# Shaping a nanobody against a SnoaL-like protein

The target is a SnoaL-like domain-containing protein from Alphaproteobacteria.

Target sequence: MSKGDAQGIVDLFAPDGVIFDPVGSQERRGKELFDFFQGSFEAMGGFIEMRLEGEVRIAGDYGAAAFVARMTIDGQDMIVETLDVMKFDENGKIASTHNYWGATNVKAGRKPEKLA

Starting nanobody: QVQLVESGGGLVQPGGSLRLSCAASGINIRTSQVGWYRQAPGKQRELVARSADGSPPIYADSVKGRFTISRDNDKSTVYLQMNSLKPEDTAVYYCNILYVNGGTGRLKLSWGQGTQVTVSS

Predicted structure:
């Protein structure tokens, strides 16, 4: 992933948008968003593949979705299963996202047989 | 800093048993994934067993029914019970821990230095 890819993700956020990824880690907003996404891409060798698992749940200005992310860490293929809860502002930008995952949601080896 | 120290390796006759231990410091293994890998001379490192709370352990086909991964979360220690050992189990065994740094939210993978297991007549 290039520097431009990180900015493209940041552009999805409202100007004061915030991320918790995972929930329980430090809040990030503003220029911290760019640094967070840029650092994440660099840590994963510039590659991450994400797929929606099941359907998005919508309630008012909130959306909740489960994702399966594929990445490589230290030469090992990993999948991470997350549950992300986003709030959107009036312009459809991300005002906040709370991404629920932890080490117990990481599976090593091959992708699951069944993909969402 | 997360540190892992393996122990319990050694020389054993075919059919024998060994229990490997991996003492972890600087990490809460309850919220981590723990694993054992092995590397025989001239071969690539391969998964032996992997465990996370809330999921059944995963074993390589070659060790199913003979090896058991377990943990003592209070002692921050991971175990590999190896029964019915065969000469082909001869390898250096490594533990690793996959965890999330609580402050930064980054996934980290830490390895021990390994312990030698030799199965020979």
């Amino acid at each position: 992933m290039s520097k431009g890819d990180a900015q493209g993700i940041v552009d999805l956020f409202a100007p004061d948008g915030v991320i918790f990824d995972p929930v329980g880690s430090q809040e990030r907003r503003g220029k911290e968003l760019f640094d967070f996404f840029q650092g994440s891409f660099e840590a994963m060798g510039g590659f991450i593949e994400m797929r929606l698992e099941g359907e998005v749940r919508i309630a008012g200005d909130y959306g909740a979705a489960a994702f399966v992310a594929r990445m490589t860490i230290d030469g090992q293929d990993m999948i991470v299963e997350t549950l992300d809860v986003m709030k959107f502002d009036e312009n459809g930008k991300i005002a906040s996202t709370h991404n629920y995952w932890g080490a117990t949601n990481v599976k090593a080896g091959r992708k699951p047989e069944k993909l969402a | 800093q997360v540190q892992l120290v393996e122990s319990g390796g050694g020389l054993v006759q075919p059919g024998g048993s060994l229990r490997l231990s991996c003492a972890a410091s600087g990490i809460n293994i309850r919220t981590s994934q723990v694993g054992w890998y092995r590397q025989a001379p001239g071969k690539q490192r391969e998964l032996v067993a992997r465990s996370a709370d809330g999921s059944p352990p995963i074993y390589a086909d070659s060790v199913k029914g003979r090896f058991t991964i377990s943990r003592d979360n209070d002692k921050s220690t991971v175990y590999l019970q190896m029964n019915s050992l065969k000469p082909e189990d001869t390898a250096v065994y490594y533990c690793n821990i996959l965890y999330v740094n609580g402050g930064t939210g980054r996934l980290k993978l830490s390895w021990g230095q390994g312990t030698q297991v030799t199965v020979s007549s």

The site combines hydrophobic strand residues (I73, M78, V106) with loops around P22–R28 and W101–T104. The nanobody meets it mainly through CDR3, its third binding loop. Numbering runs sequentially along each chain, without an antibody scheme. All structures and outcomes here are model predictions, and experiments might show otherwise.

## CDR2 and the neighbouring loops

Problem: What do D53E and S55N in CDR2 do?

Solution: Predicted affinity increases, and this mutant becomes the parent sequence. N55 hydrogen-bonds to the backbone of target T104, where serine had no stable contact. Position 53 still only grazes that residue, so the longer reach of asparagine is the likelier explanation.

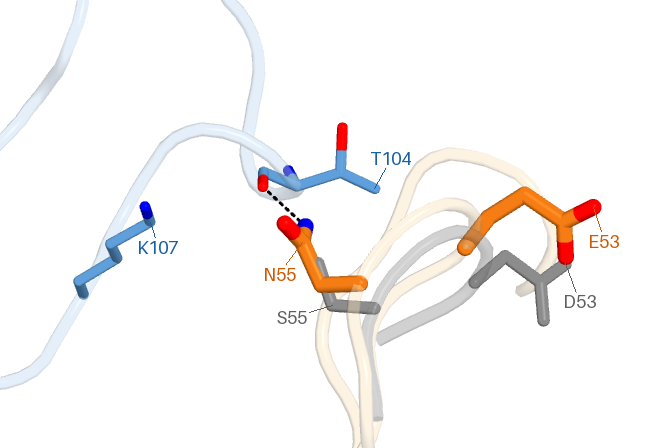
S55N and D53E beside target T104 and K107, with old side chains gray, new ones orange and target residues blue. Only one of the repeated predictions is pictured each time, with dashes for its possible hydrogen bonds; the description keeps to bonds found in a majority of the models.

Problem: How does T31Y in CDR1 fare with T104S and R106D in CDR3?

Solution: The modelled interface deteriorates, and the parent sequence stays. There, binder T104 bonds through its backbone to target R28, while T31 and R106 only brush the target. The mutant cannot be placed reliably, leaving the cause unclear.

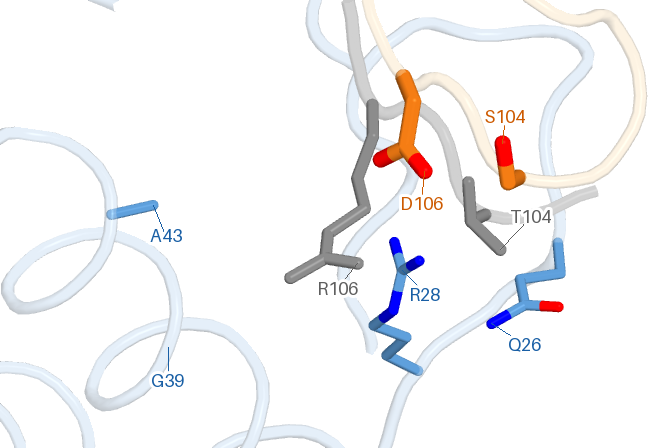
T104S and R106D near target Q26, R28, G39 and A43.

Problem: What follows from E53Y in CDR2 with G105Y and L107V in CDR3?

Solution: Predicted affinity decreases sharply, and no dependable binding arrangement emerges. Valine may be too short to replace L107 against target W101 and V106, and tyrosine may not fit where G105 skims target P22.

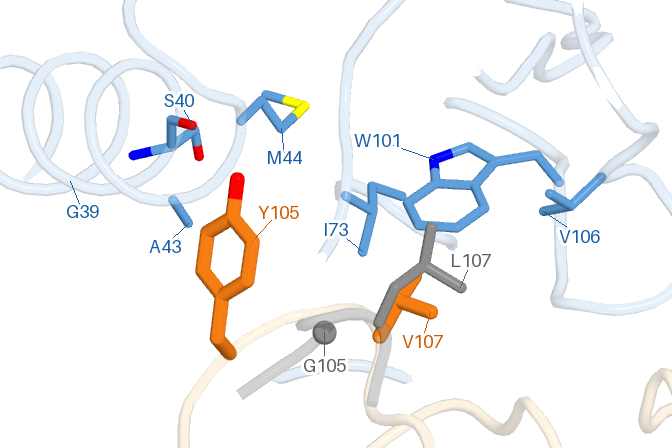
G105Y and L107V laid onto the earlier pose, near target S40, I73, W101 and V106.

Problem: What about R50D and I58F in CDR2, plus G102Q in CDR3?

Solution: This mutant is expected to be a stronger binder, and all three mutations are kept. Two previously idle positions engage target R110: D50 forms a salt bridge and F58 packs against it, plausibly because arginine suits both a negative charge and an aromatic face. Framework L47 also meets target G109. Q102 stays peripheral, and binder Q33 and G103 lose hydrogen bonds to target A103 and Q26, respectively.

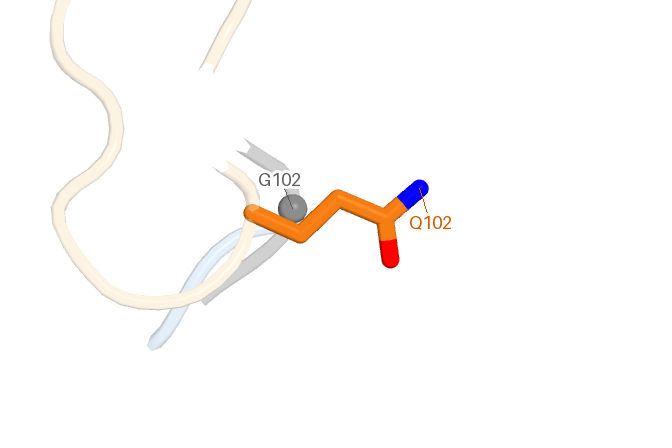
G102Q, with no target residue close enough to draw.

Problem: Suppose CDR2 takes D50R, N55S and F58V?

Solution: The modelled interface deteriorates. Both CDR2 contacts with target R110 vanish, as does the bond to target T104. Framework Y37 and L47 also release target Q76 and G109. Binder Q33 regains its bond to target A103, apparently too little compensation.

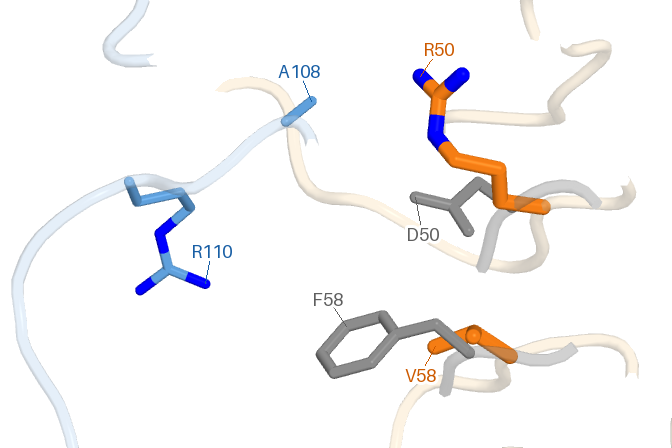
D50R and F58V beside target A108 and R110.

Problem: How do T31I, E53T and F58I, across CDR1 and CDR2, compare?

Solution: Predicted affinity decreases. Positions 31 and 53 remain marginal, and I58 still lies against target R110, but the Y37 and L47 framework contacts disappear. The phenyl ring may help seat that face of the nanobody.

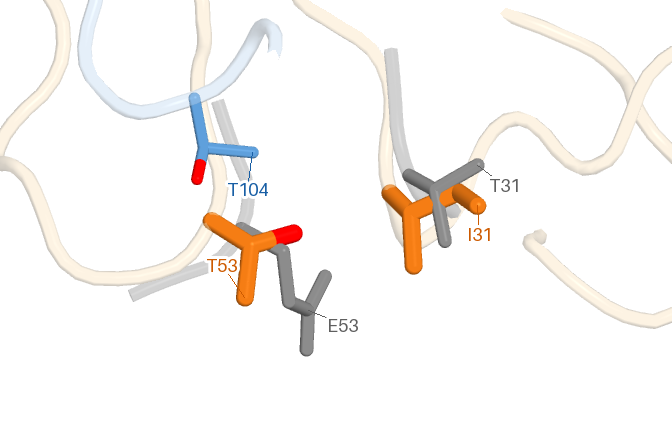
T31I and E53T near target T104.

Problem: What happens with Q33D in CDR1 and Q102Y and R106K in CDR3?

Solution: A much weaker binder is expected, with no trustworthy placement. In the parent sequence, Q33 bonds to the backbone of target V106, and R106 contacts target G39 and S40. The shorter replacements may miss these partners, though the bulky Y102 could also contribute.

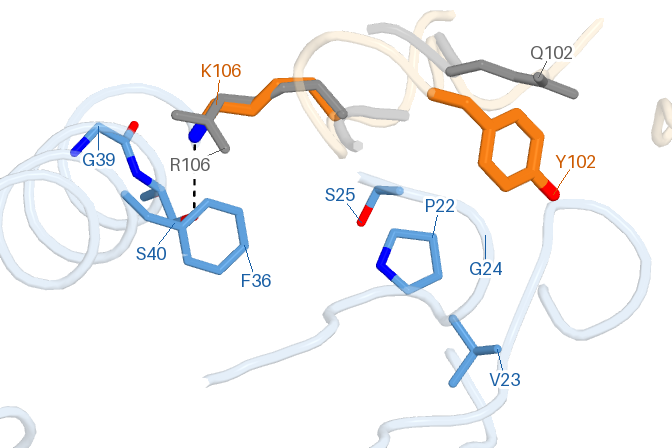
Q102Y and R106K near target P22–S25, F36, G39 and S40.

Problem: What if D50R and F58V are made with N55 left in place?

Solution: Predicted affinity decreases here too. Neither new residue holds target R110, and the Y37 and L47 contacts go, so these losses do not require N55S. Arginine at 50 probably suits the positively charged patch poorly.

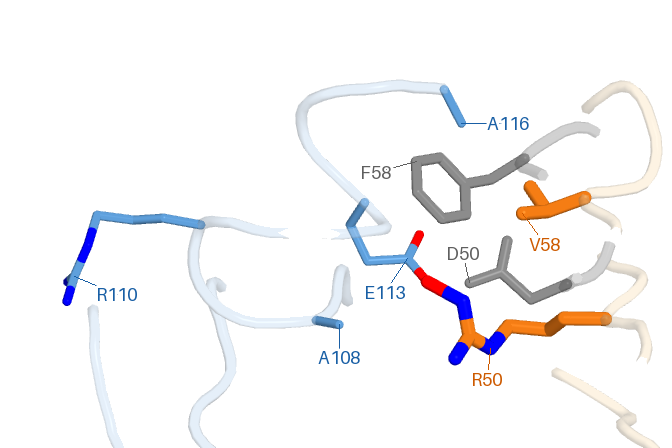
D50R and F58V with target A108, R110, E113 and A116.

Problem: And F58V paired with E53S?

Solution: The modelled interface deteriorates greatly. Yet V58 still rests on target R110, and S53 grazes target T104 as glutamate did. The contacts do not explain so large a drop.

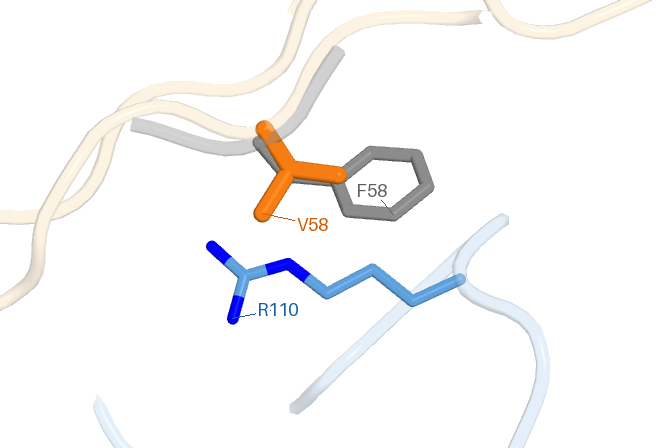
F58V beside target R110.

## CDR3 and its surroundings

Problem: Where do S32N in CDR1 and V100Q and L109V in CDR3 lead?

Solution: Predicted affinity decreases steeply, and the binding mode becomes uncertain. V100 normally nestles against target P22, W101 and G102, whereas S32 and L109 touch only lightly. A polar amide in that largely nonpolar spot is a plausible cause, though not an isolated one.

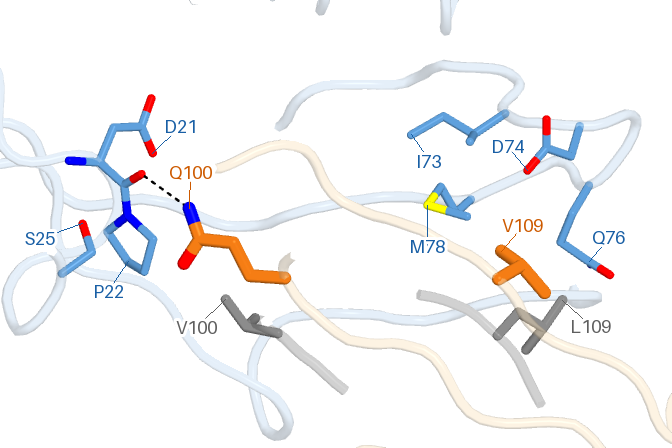
V100Q and L109V near target P22, I73, D74 and M78.

Problem: How does CDR3 respond to Y99L, G103E and R106L?

Solution: The mutant is expected to be a weaker binder. E103 and Q102 gain bonds to the backbone of the target's V23–Q26 loop, and Q102 replaces V100 against target P22. However, L106 loses arginine's contacts with target G39 and S40, and L99 loses a glancing touch. The losses seem to outweigh the new bonds.

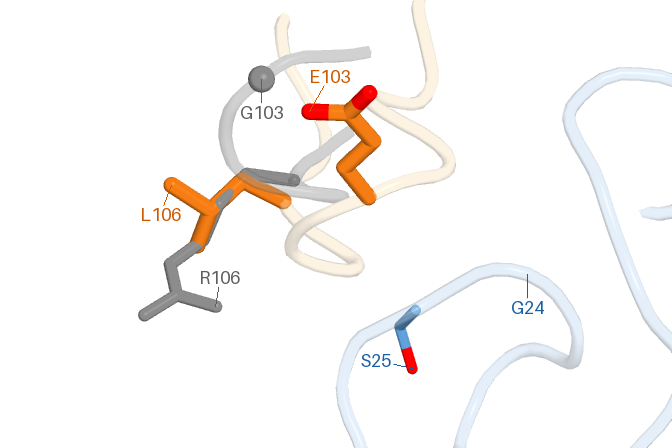
G103E and R106L near target G24 and S25, with the old binder laid onto the new pose.

Problem: What results from Q33L, F58V and T104D, one in each CDR?

Solution: The modelled interface deteriorates. L33 trades a hydrogen bond for packing on target V106, and D104 keeps the backbone bond to target R28. V58 leaves target R110 and binder Y37 releases target Q76, which may outweigh new contacts from binder R106 and W111.

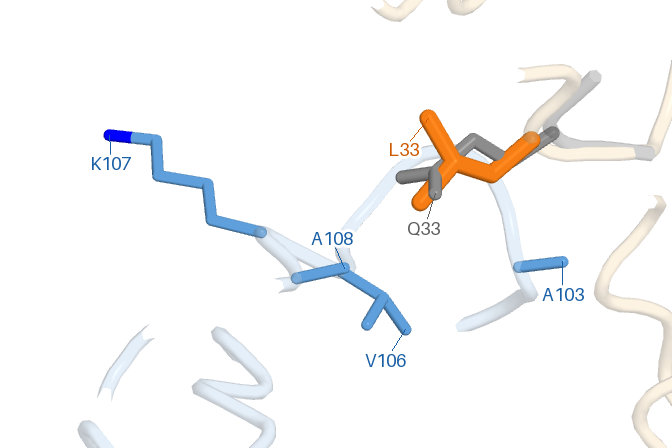
Q33L among target A103, V106, K107 and A108.

Problem: What do G103Y and L107I do within CDR3?

Solution: The modelled interface improves, and both enter the parent sequence. Where glycine only skimmed the target, Y103 packs against Q26 and pairs with its backbone. I107 keeps target I73 and W101 while exchanging V106 for M78, and binder L98 gains target A103. Either the better-anchored loop or the reshaped hydrophobic fit could be responsible.

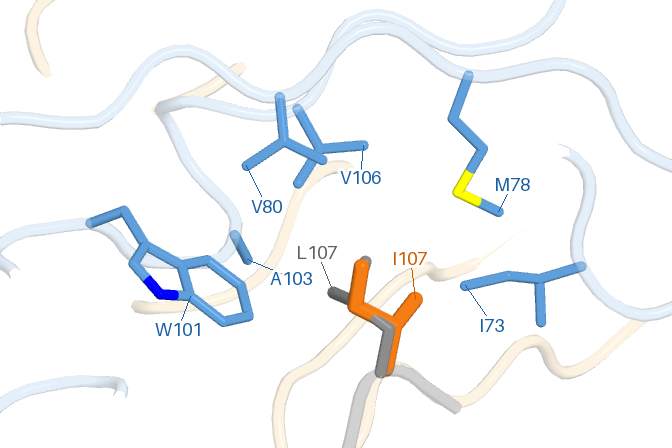
L107I among target I73, M78, V80, W101 and V106.

Problem: How does N55I in CDR2 fare with G105R and R106I in CDR3?

Solution: A far weaker binder is expected, and its position is unresolved. Isoleucine side chains cannot supply hydrogen bonds like those from N55 to target T104 and R106 to target S40. Arginine may also crowd the space by target P22 and W101 where G105 sits.

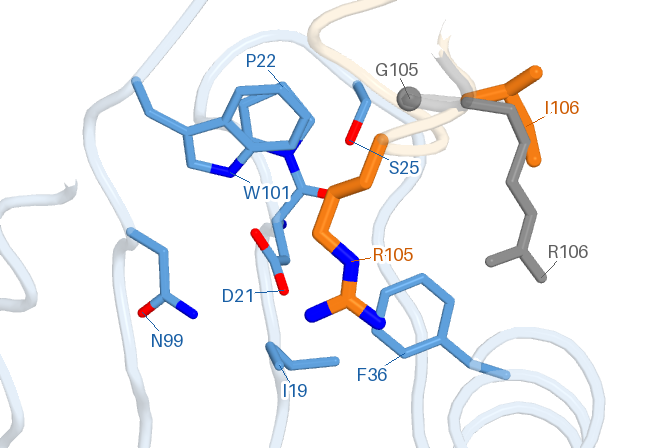
G105R and R106I laid onto the earlier pose, near target D21, P22, F36 and W101.

## Along the target's A103–R110 stretch

Problem: What if CDR1 takes T31I, Q33L and V34I?

Solution: Predicted affinity increases, and all three are carried forward. L33 replaces a hydrogen bond to target V106 with nonpolar packing, a natural match for valine. I31 remains peripheral, and position 34 still has no lasting contact. T31I and Q33L each appeared in a losing mutant, so context or V34I may matter.

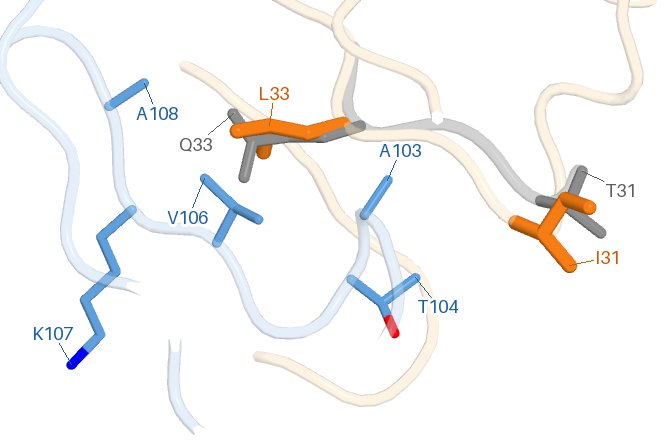
Q33L and T31I beside target A103, T104 and V106.

Problem: What comes of D50Q and E53F in CDR2 with L98G in CDR3?

Solution: The modelled interface deteriorates severely, with no reliable placement. Neutral glutamine cannot keep the salt bridge to target R110, and glycine removes the side chain that covered target M78, A103 and V106. Either could be costly, and the effect of F53 cannot be separated.

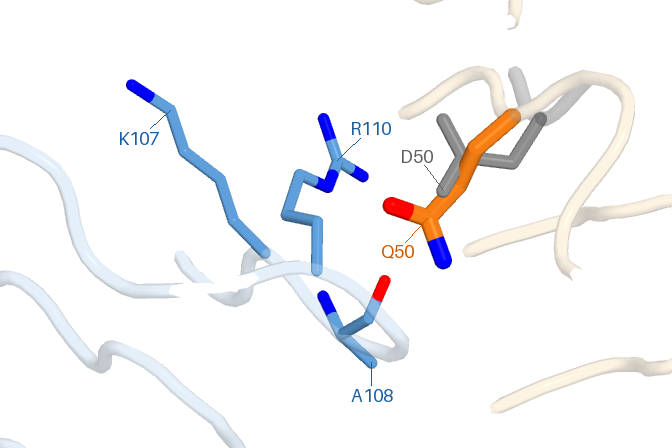
D50Q laid onto the earlier pose, near target K107, A108 and R110.

## The whole interface

The best design carries T31I, Q33L, V34I, R50D, D53E, S55N, I58F, G102Q, G103Y and L107I. It is expected to be a much stronger binder than the start, with moderate confidence in its modelled interface.

Final sequence: QVQLVESGGGLVQPGGSLRLSCAASGINIRISLIGWYRQAPGKQRELVADSAEGNPPFYADSVKGRFTISRDNDKSTVYLQMNSLKPEDTAVYYCNILYVNQYTGRIKLSWGQGTQVTVSS

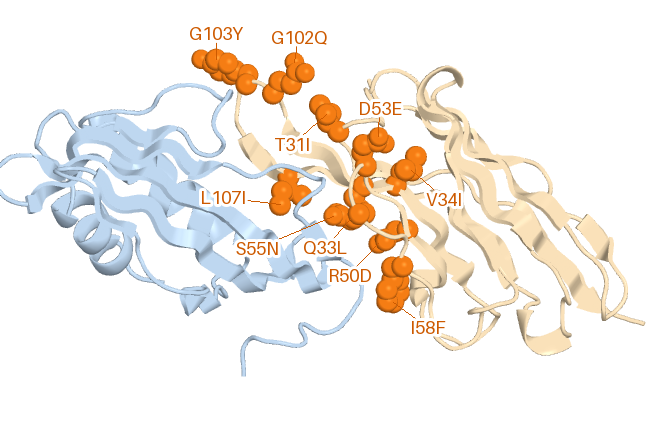
The final complex, with the target pale blue, the binder pale orange and side chains that differ from the start as orange spheres.

The predictions favor a hydrophobic centre, with binder L33, L98, V100 and I107 covering target P22, I73, M78, W101 and V106. Beside it, they favor an acid at 50 and an aromatic ring at 58 for target R110, supported by framework Y37 and L47. Around the rim, they favor hydrogen bonds from binder N55, Y103, T104 and R106 to target T104, Q26, R28 and S40, respectively.

Because the mutations come in groups, individual preferences remain inferences. With that caution, the predictions argue against replacing binder D50, F58 or R106, adding bulk at G105, making V100 polar, or shrinking the hydrophobic side chains at 98 and 107.